The target is a bromo domain-containing protein from Cryptophyceae.

Target sequence: MSGQKSEWVKKCIGILKVLKNHKHGWVFSEPVDPVKLNIPDYLEIIKKPMDLGTVRTHLDNGTITNPEEFKTNVVLTFDNAMRYNPSNHDVHIMAKTLKEVRTRLVAKLPPVTITIP

Starting nanobody, numbered sequentially along the chain: QVQLVESGGGLVQAGDSLRLSCAASGRSFDAYSMGWFRQAPGKERERVASIGARSGSTDYADSVKGRFTISRDNAKRTLYLQMNTLKPEDTAVYYCAAGTPYTPGYWGQGTQVTVSS

Computed backbone of the complex, before any changes:
């Protein structure tokens, strides 16, 4: 059992819960589906799609290996929405708000730990 | 592009159950995350429950966990909220919402739920 990694992972899961439960966070829980939404330019503009559900899956399966990777992927989720949507659009404003909330929450994560074999 | 119409509200006694429905029109209902929100007089609108577009993953406000159940039927384009063991504190206008990180949130006009003691 990876107890030390599980501790920082548990904190990250808690942060995701706060972000998802935020009044604006519920729309960021799953990947954008450009085909079903009829937005064929989405993947031309957004080079690395990300969402809070995928972040959780990557925490669970070990694809995200440290707190800095977690922070990067959460920021990417909101930056993608801000990049694709005009600045006066509600979703852009929602993403900006959640990015600010995320900044306070991730300040509590431990720094990156370098493991020497 | 998405229209939402809530129904099923009314006046009930404390301890009663009530089922809210939200009929959605528009394309690609199954691409939208959905939620129920409520607003009591003089208070800010709060998220009650949300459900993911593809995974069906649900999330609840602490005040309703164990009493309320959100569900969706994509074939009927309908969102539901089963409210059991209702309390006077649950009195509010209940709103259905749909959104993605691409589109602004769509909101219904609301349905009143009043729980008498």
């Amino acid at each position: 059992m990876s107890g030390q990694k599980s501790e920082w992972v548990k904190k990250c899961i808690g942060i995701l819960k706060v972000l998802k439960n935020h009044k604006h966070g519920w729309v960021f829980s799953e990947p954008v589906d450009p085909v079903k939404l009829n937005i064929p330019d989405y993947l031309e503009i957004i080079k690395k799609p990300m969402d809070l559900g995928t972040v959780r899956t990557h925490l669970d399966n070990g694809t995200i290996t440290n707190p800095e990777e977690f922070k990067t992927n959460v920021v990417l989720t909101f930056d993608n929405a801000m990049r694709y949507n005009p600045s006066n659009h509600d979703v852009h404003i929602m993403a900006k708000t959640l990015k600010e909330v995320r900044t306070r929450l991730v300040a509590k994560l431990p720094p990156v730990t370098i493991t020497i074999p | 592009q998405v229209q939402l119409v809530e129904s099923g509200g009314g006046l009930v006694q404390a301890g009663d159950s009530l089922r809210l429905s939200c009929a959605a029109s528009g394309r690609s209902f199954d691409a939208y995350s959905m939620g129920w929100f409520r607003q009591a007089p003089g208070k800010e609108r709060e998220r009650v429950a949300s459900i993911g577009a593809r995974s069906g993953s649900t999330d609840y406000a602490d005040s309703v966990k164990g009493r309320f159940t959100i569900s969706r039927d994509n074939a009927k384009r309908t969102l539901y909220l089963q409210m059991n063991t209702l309390k006077p504190e649950d009195t509010a206008v209940y709103y259905c919402a749909a959104g993605t990180p691409y589109t602004p949130g769509y909101w219904g006009q609301g349905t009143q739920v009043t729980v008498s003691s």

All structures and effects on binding described here are computed predictions, not measurements.

The variant G52K+D59T is predicted to diminish binding relative to the starting design. The binder's Gly52, in CDR2, only grazes target Glu30, and its Asp59 lies at the edge of target Lys20 and Asn21. Lysine might be expected to suit a nearby glutamate, but the variant cannot be placed reliably on the target, so the cause is unclear.

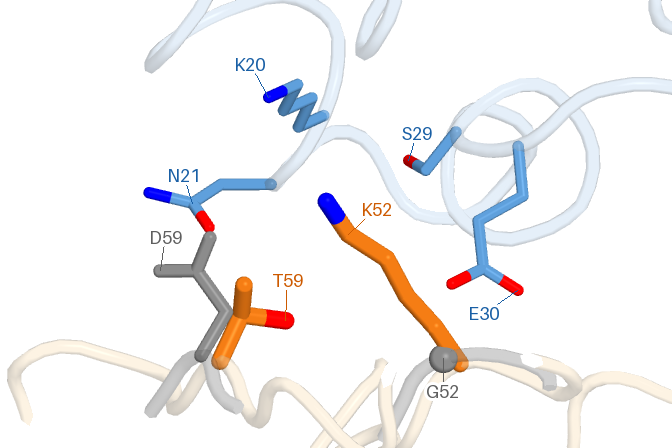
G52K+D59T is shown near target Lys20, Asn21, Ser29 and Glu30, with old side chains in gray, new ones in orange and target residues in blue. Dashes in these pictures mark polar contacts in a single prediction; the text follows the consensus of the predictions, so the two can differ.

S33W+R54N is also predicted to diminish binding. In the starting design, CDR1 Ser33 rests against target Trp26, while CDR2 Arg54 contacts target Asp33 and hydrogen-bonds to target Glu30 through its backbone. No dependable arrangement emerges for the variant. Added bulk beside Trp26 and the removal of a positive charge near acidic residues are both possible causes.

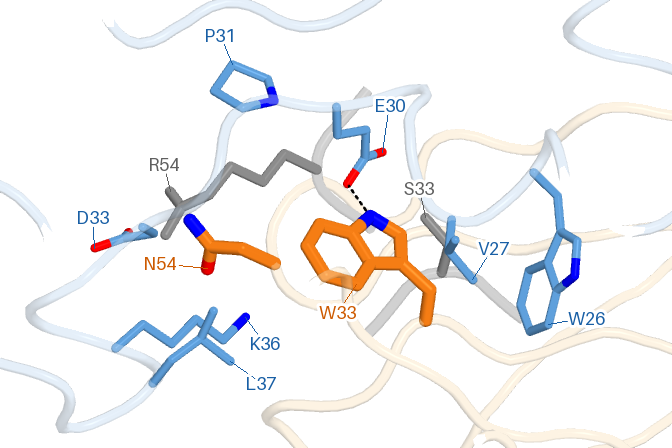
S33W+R54N is shown with target Trp26, Glu30, Pro31 and Asp33.

For G52L, the prediction is a boost in binding. Leucine lies against target Ser29 and Glu30, probably filling space that glycine leaves empty. The binder's Arg54 also settles against Glu30, and its Phe37 and Ala53 gain contacts with target Lys23 and Lys36, respectively, although its Ala31 leaves target Leu37. This variant becomes the current lead.

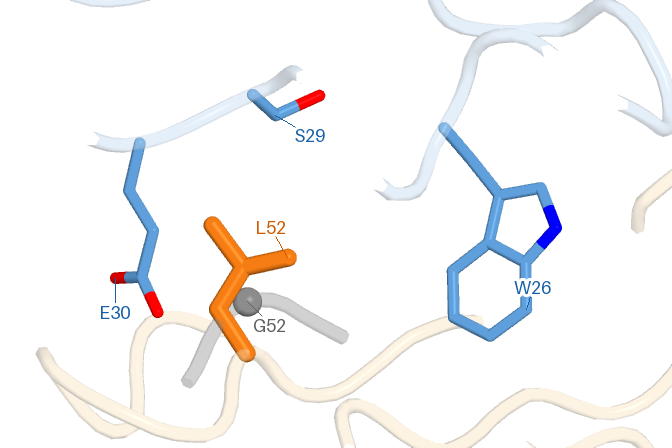
G52L is shown beside target Trp26, Ser29 and Glu30.

Binding is predicted to diminish with P101Y+P104I. Both prolines belong to CDR3, where Pro101 meets target Phe28 and Val32 and Pro104 meets target Asp90. The variant's position on the target is uncertain. Proline restricts the backbone, so these replacements may loosen the loop as well as crowd the site.

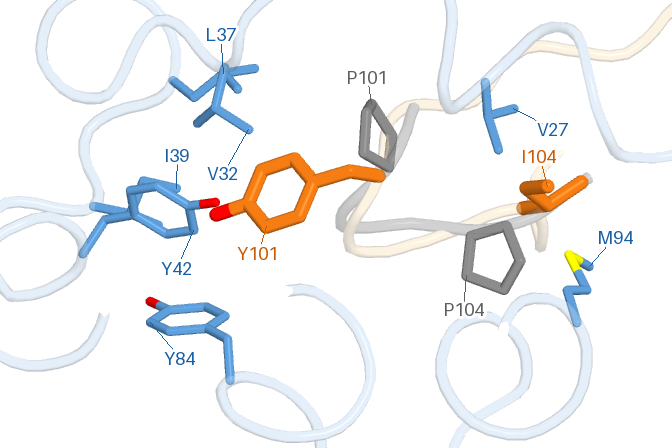
P101Y+P104I is shown with target Val27, Val32, Leu37, Tyr84 and Met94.

A98G+P101E, too, is predicted to diminish binding. The binder's residue 98 only brushes target Trp26, whether alanine or glycine. Glu101 keeps the proline's contacts with target Phe28 and Val32, but puts a charge against nonpolar side chains, which is plausibly costly. The backbone hydrogen bond from the binder's Ala53 to target Lys36 also disappears.

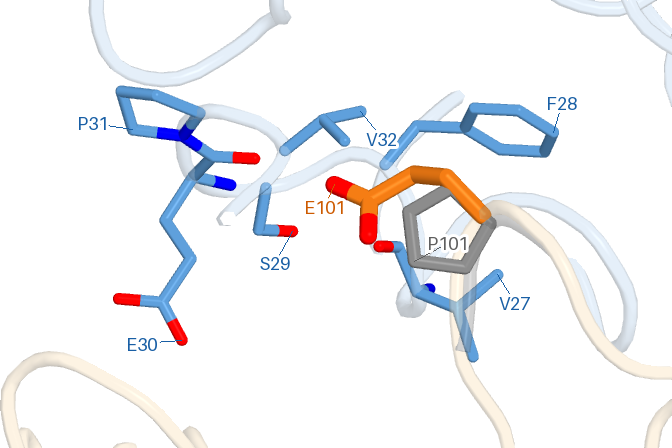
P101E is shown near target Val27, Phe28 and Val32.

The CDR3 variant Y102N+T103Q is predicted to boost binding, and it becomes the current lead, retaining Leu52. Asn102 touches target Ile39 and Tyr84 just as the tyrosine does, and Gln103, like the threonine, hardly reaches target Val91. These unchanged contacts do not explain the gain, and neither replacement can be credited alone.

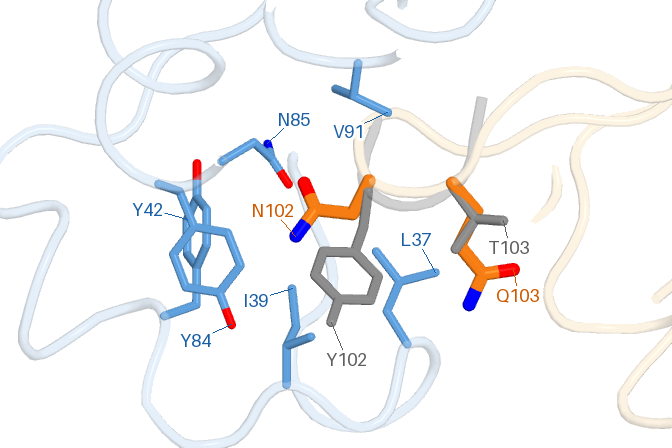
Y102N+T103Q is shown with target Ile39, Tyr84, Asn85 and Val91.

G99F leaves predicted binding essentially unchanged and is not adopted. The CDR3 glycine skims target Trp26 and Val27, whereas phenylalanine lies against both and reaches target Met94, a hydrophobic patch chemically suited to an aromatic ring. The binder's Ser28, Asp30 and Ala31 gain interactions with target Lys36, but its Phe37, Arg47 and Ala53 lose theirs with target Lys23, Asn21 and Lys36, respectively. Gains and losses may cancel.

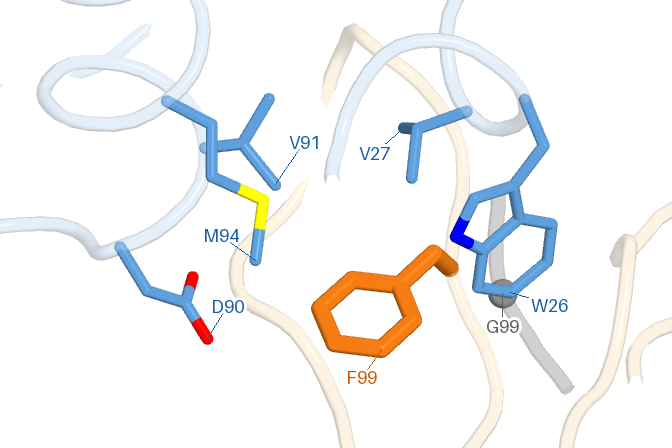
G99F is shown beside target Trp26, Val27 and Met94.

L52P+N102L is predicted to diminish binding sharply, and the variant has no reliable placement. It alters both the leucine that covers target Ser29 and Glu30 and the asparagine beside target Ile39 and Tyr84. Proline could distort CDR2, or leucine could fit poorly in CDR3, but the two effects cannot be separated.

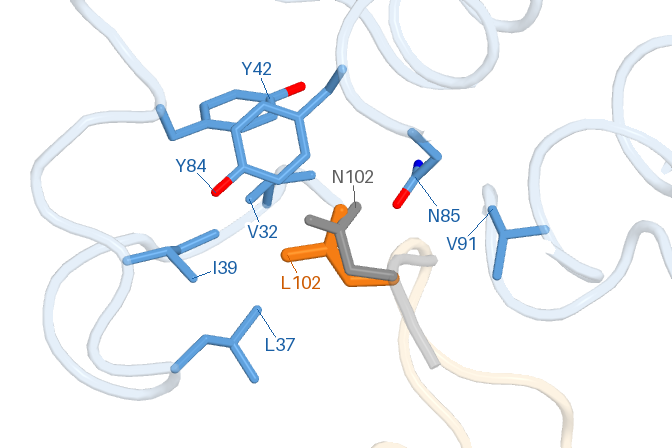
N102L is shown among target Val32, Ile39, Tyr42 and Tyr84.

S55N on its own is predicted to diminish binding greatly. In the current lead, CDR2 Ser55 hydrogen-bonds to target Glu30 through both its backbone and its hydroxyl. With asparagine, the complex is no longer modelled with any certainty. This suggests that polarity is not enough, and that the short reach of serine matters.

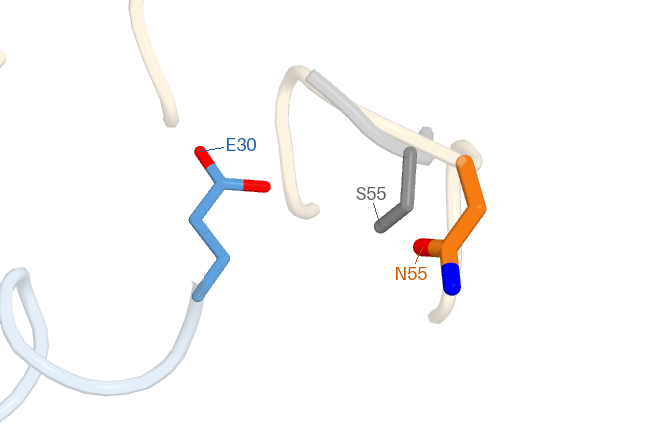
S55N is shown next to target Glu30.

A large boost in binding is predicted for G99F+N102S. Phe99 covers target Trp26, Val27, Val91 and Met94. Ser102 keeps the contact with target Tyr84 and exchanges Ile39 for Val32 and Tyr42. The binder's Ser28 and Asp30 engage target Lys36, and Ser28 also meets Leu37, while its Phe37, Arg47 and Ala53 lose the same contacts as with G99F alone. Because G99F alone makes little difference, the serine appears important, by itself or together with the ring, perhaps by letting CDR3 seat more closely. The current lead now carries Leu52, Phe99, Ser102 and Gln103.

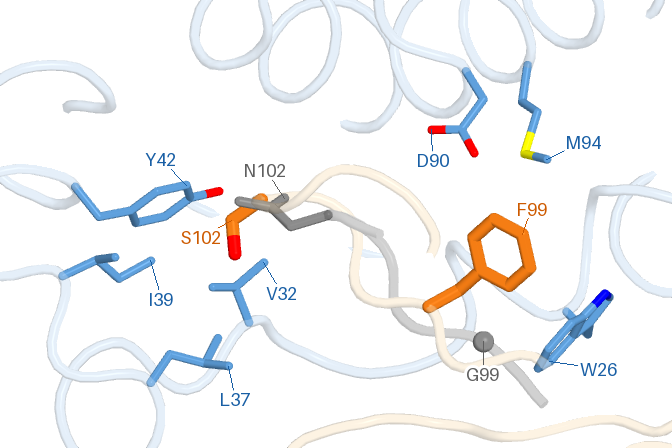
G99F+N102S is shown with target Trp26, Val32, Ile39, Tyr42 and Met94.

P101T is predicted to diminish binding substantially. Threonine preserves the backbone hydrogen bond to target Asn85 and the contact with Val32, but loses Phe28, and the binder's Leu52 parts from target Ser29. This single replacement suggests that proline supplies a nonpolar shape and a backbone constraint that are hard to imitate.

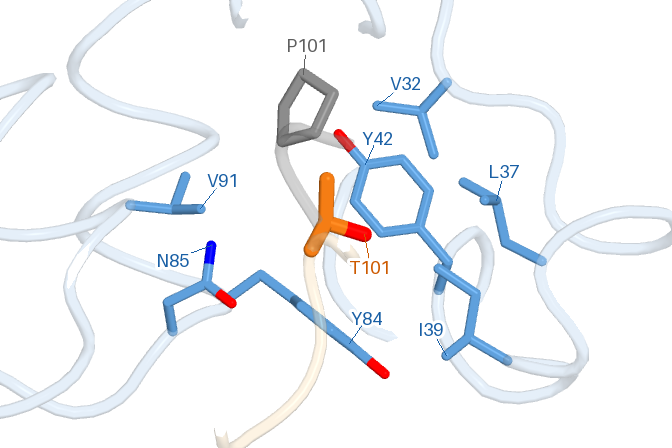
P101T is shown near target Val32, Tyr84, Asn85 and Val91.

With S33D+P101I, predicted binding is again greatly diminished, and no trustworthy complex is obtained. The variant puts a charge where the binder's Ser33 meets target Trp26, and removes the proline that contacts target Phe28, Val32 and Asn85. Isoleucine is hydrophobic but lacks proline's ring. Either replacement could be responsible.

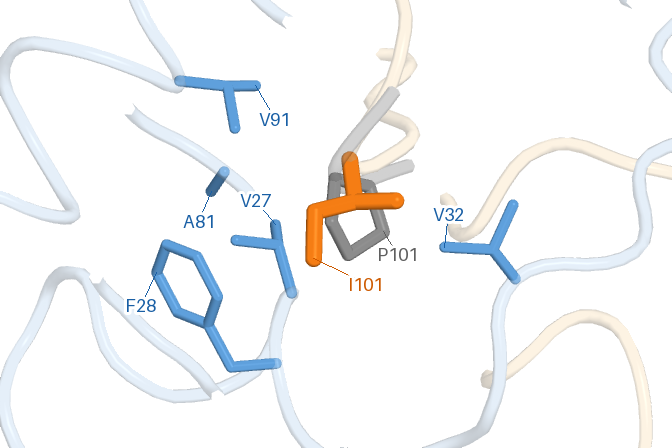
P101I is shown beside target Val27, Phe28 and Val32.

S55K+T100A is predicted to diminish binding by a wide margin. Lys55 keeps the backbone hydrogen bond to target Glu30 but loses the side-chain bond, despite its complementary charge. In CDR3, Ala100 still touches target Leu37, as threonine does. The binder's Ser28, Phe99 and Gly105 lose contacts with target Leu37, Val91 and Asp90, respectively. The result is consistent with a need for the Ser55 hydroxyl, though T100A may contribute.

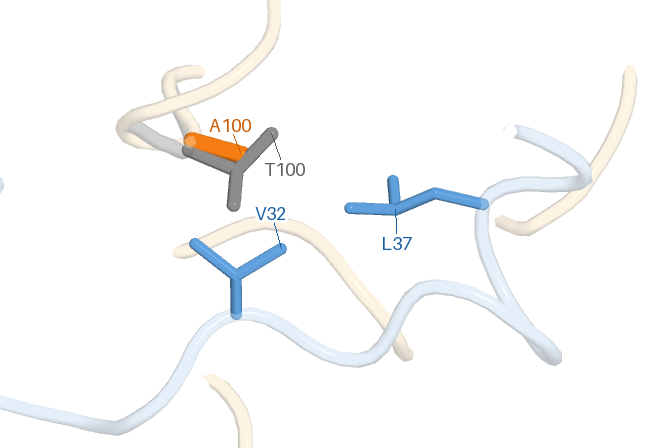
T100A is shown with target Val32 and Leu37.

S102Y+Q103T, which restores the starting residues at both positions, is predicted to diminish binding markedly. Tyrosine keeps the serine's contacts and adds target Ile46, Asn80 and Ala81, but Thr103 lacks the backbone hydrogen bond that Gln103 makes to target Asn85 in the current lead. The binder's Ser28 and Leu52 leave target Leu37 and Ser29, and its Arg54 loses a salt bridge to target Asp33. The bulky ring may gain local contact at the expense of the overall fit, although its effect is not isolated.

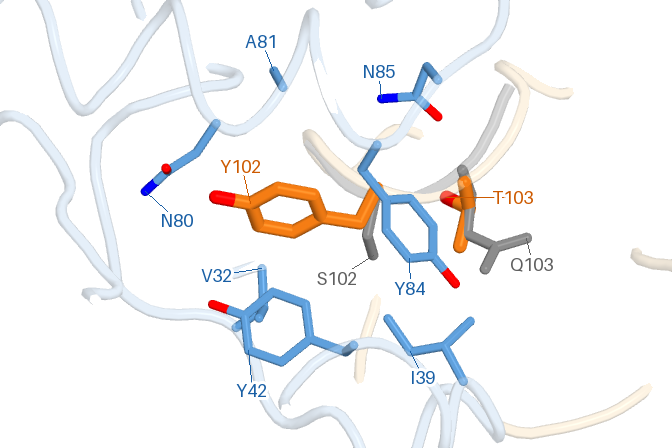
S102Y+Q103T is shown among target Val32, Tyr42, Asn80, Ala81, Tyr84 and Asn85.

R54Q+F99L has no appreciable effect on predicted binding, so the current lead stays. Gln54 retains the hydrogen bonds to target Glu30 and the Pro31 backbone, but not the salt bridge to target Asp33. Leu99 covers target Trp26 and Val27 without reaching Val91 or Met94. The binder's Ser28 and Asp30 lose some contact with target Leu37 and Lys36, while new contacts, from its Arg45 to target Lys23 and its Pro101 to target Val27, may compensate.

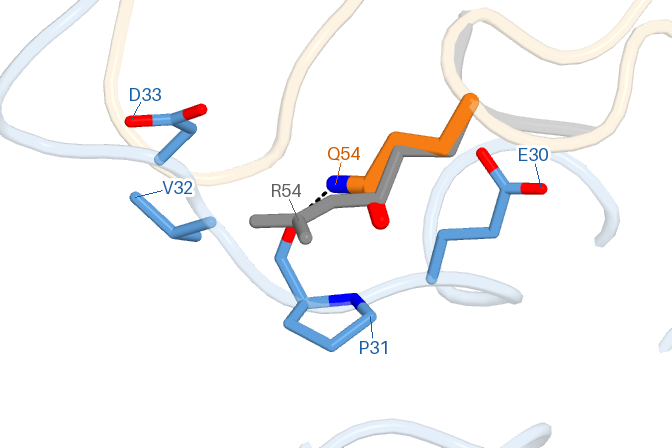
R54Q is shown beside target Glu30, Pro31 and Asp33.

Predicted binding holds steady with A53K, which is not carried forward. In CDR2, lysine keeps the alanine's backbone hydrogen bond to target Glu30 and adds bonds to the backbone of Glu30 and Pro31. The neighbouring Arg54, however, loses its bond to Pro31 and its salt bridge to target Asp33. One basic side chain seems simply to take over from the other.

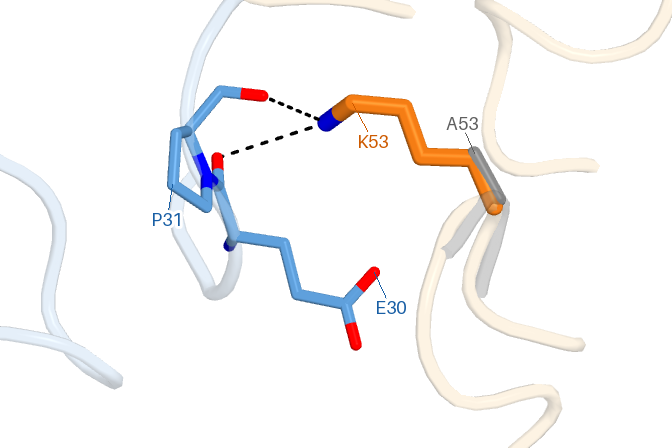
A53K is shown with target Glu30 and Pro31.

S33D+A53R is predicted to diminish binding. Arg53 bonds to the backbone of target Glu30 and Pro31 much as lysine does, with the same losses at the binder's Arg54, and Leu52 also leaves target Ser29. The binder's new Asp33 still touches target Trp26 but sits close to the like charge of Glu30. Since lysine is tolerated at position 53, this repulsion is the likelier cause, though the pair does not prove it.

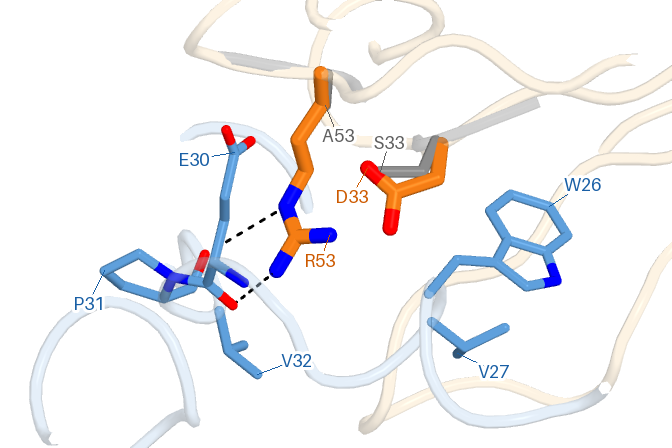
S33D+A53R is shown near target Trp26, Glu30 and Pro31.

The best design overall is G52L+G99F+Y102S+T103Q, which has a confidently modelled interface and is predicted to bind far better than the starting nanobody.

Its sequence is: QVQLVESGGGLVQAGDSLRLSCAASGRSFDAYSMGWFRQAPGKERERVASILARSGSTDYADSVKGRFTISRDNAKRTLYLQMNTLKPEDTAVYYCAAFTPSQPGYWGQGTQVTVSS

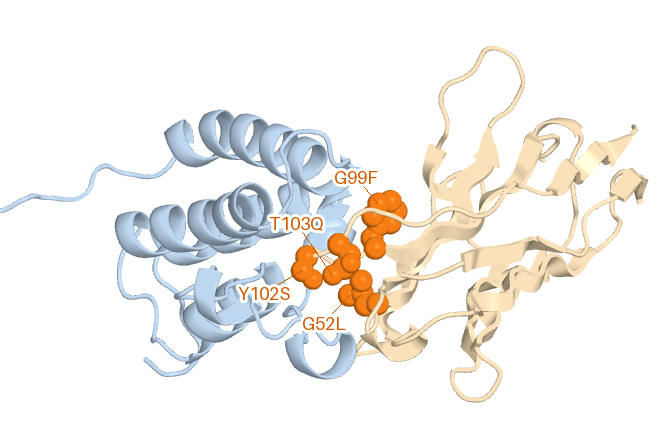
The final complex is shown with the target in pale blue, the binder in pale orange and the side chains that differ from the start as orange spheres.

Against this target, the predictions favor a binder that grips Glu30 with CDR2 and fits CDR3 to the neighbouring hydrophobic surface. In CDR2, they favor leucine at position 52, against target Trp26, Ser29 and Glu30, and serine at 55, whose hydroxyl joins the backbone of residues 53 to 55 in bonding to Glu30. The side chains at 53 and 54 appear more adaptable, and the salt bridge to target Asp33 seems dispensable. CDR1 adds contacts with target Lys36 and Leu37.

In CDR3, the predictions favor proline at 101, against target Phe28 and Val32, and a small polar residue at 102, where serine meets target Val32, Tyr42 and Tyr84. These are accompanied by glutamine at 103, whose backbone bonds to target Asn85, and a hydrophobic side chain at 99, over target Trp26 and Val27. The clearest changes to avoid are replacing Pro101 or Ser55, since each is predicted to diminish binding greatly when tested alone. Evidence from paired replacements also argues against bulk at binder position 102 and against a large or acidic residue at binder position 33, between target Trp26 and Glu30.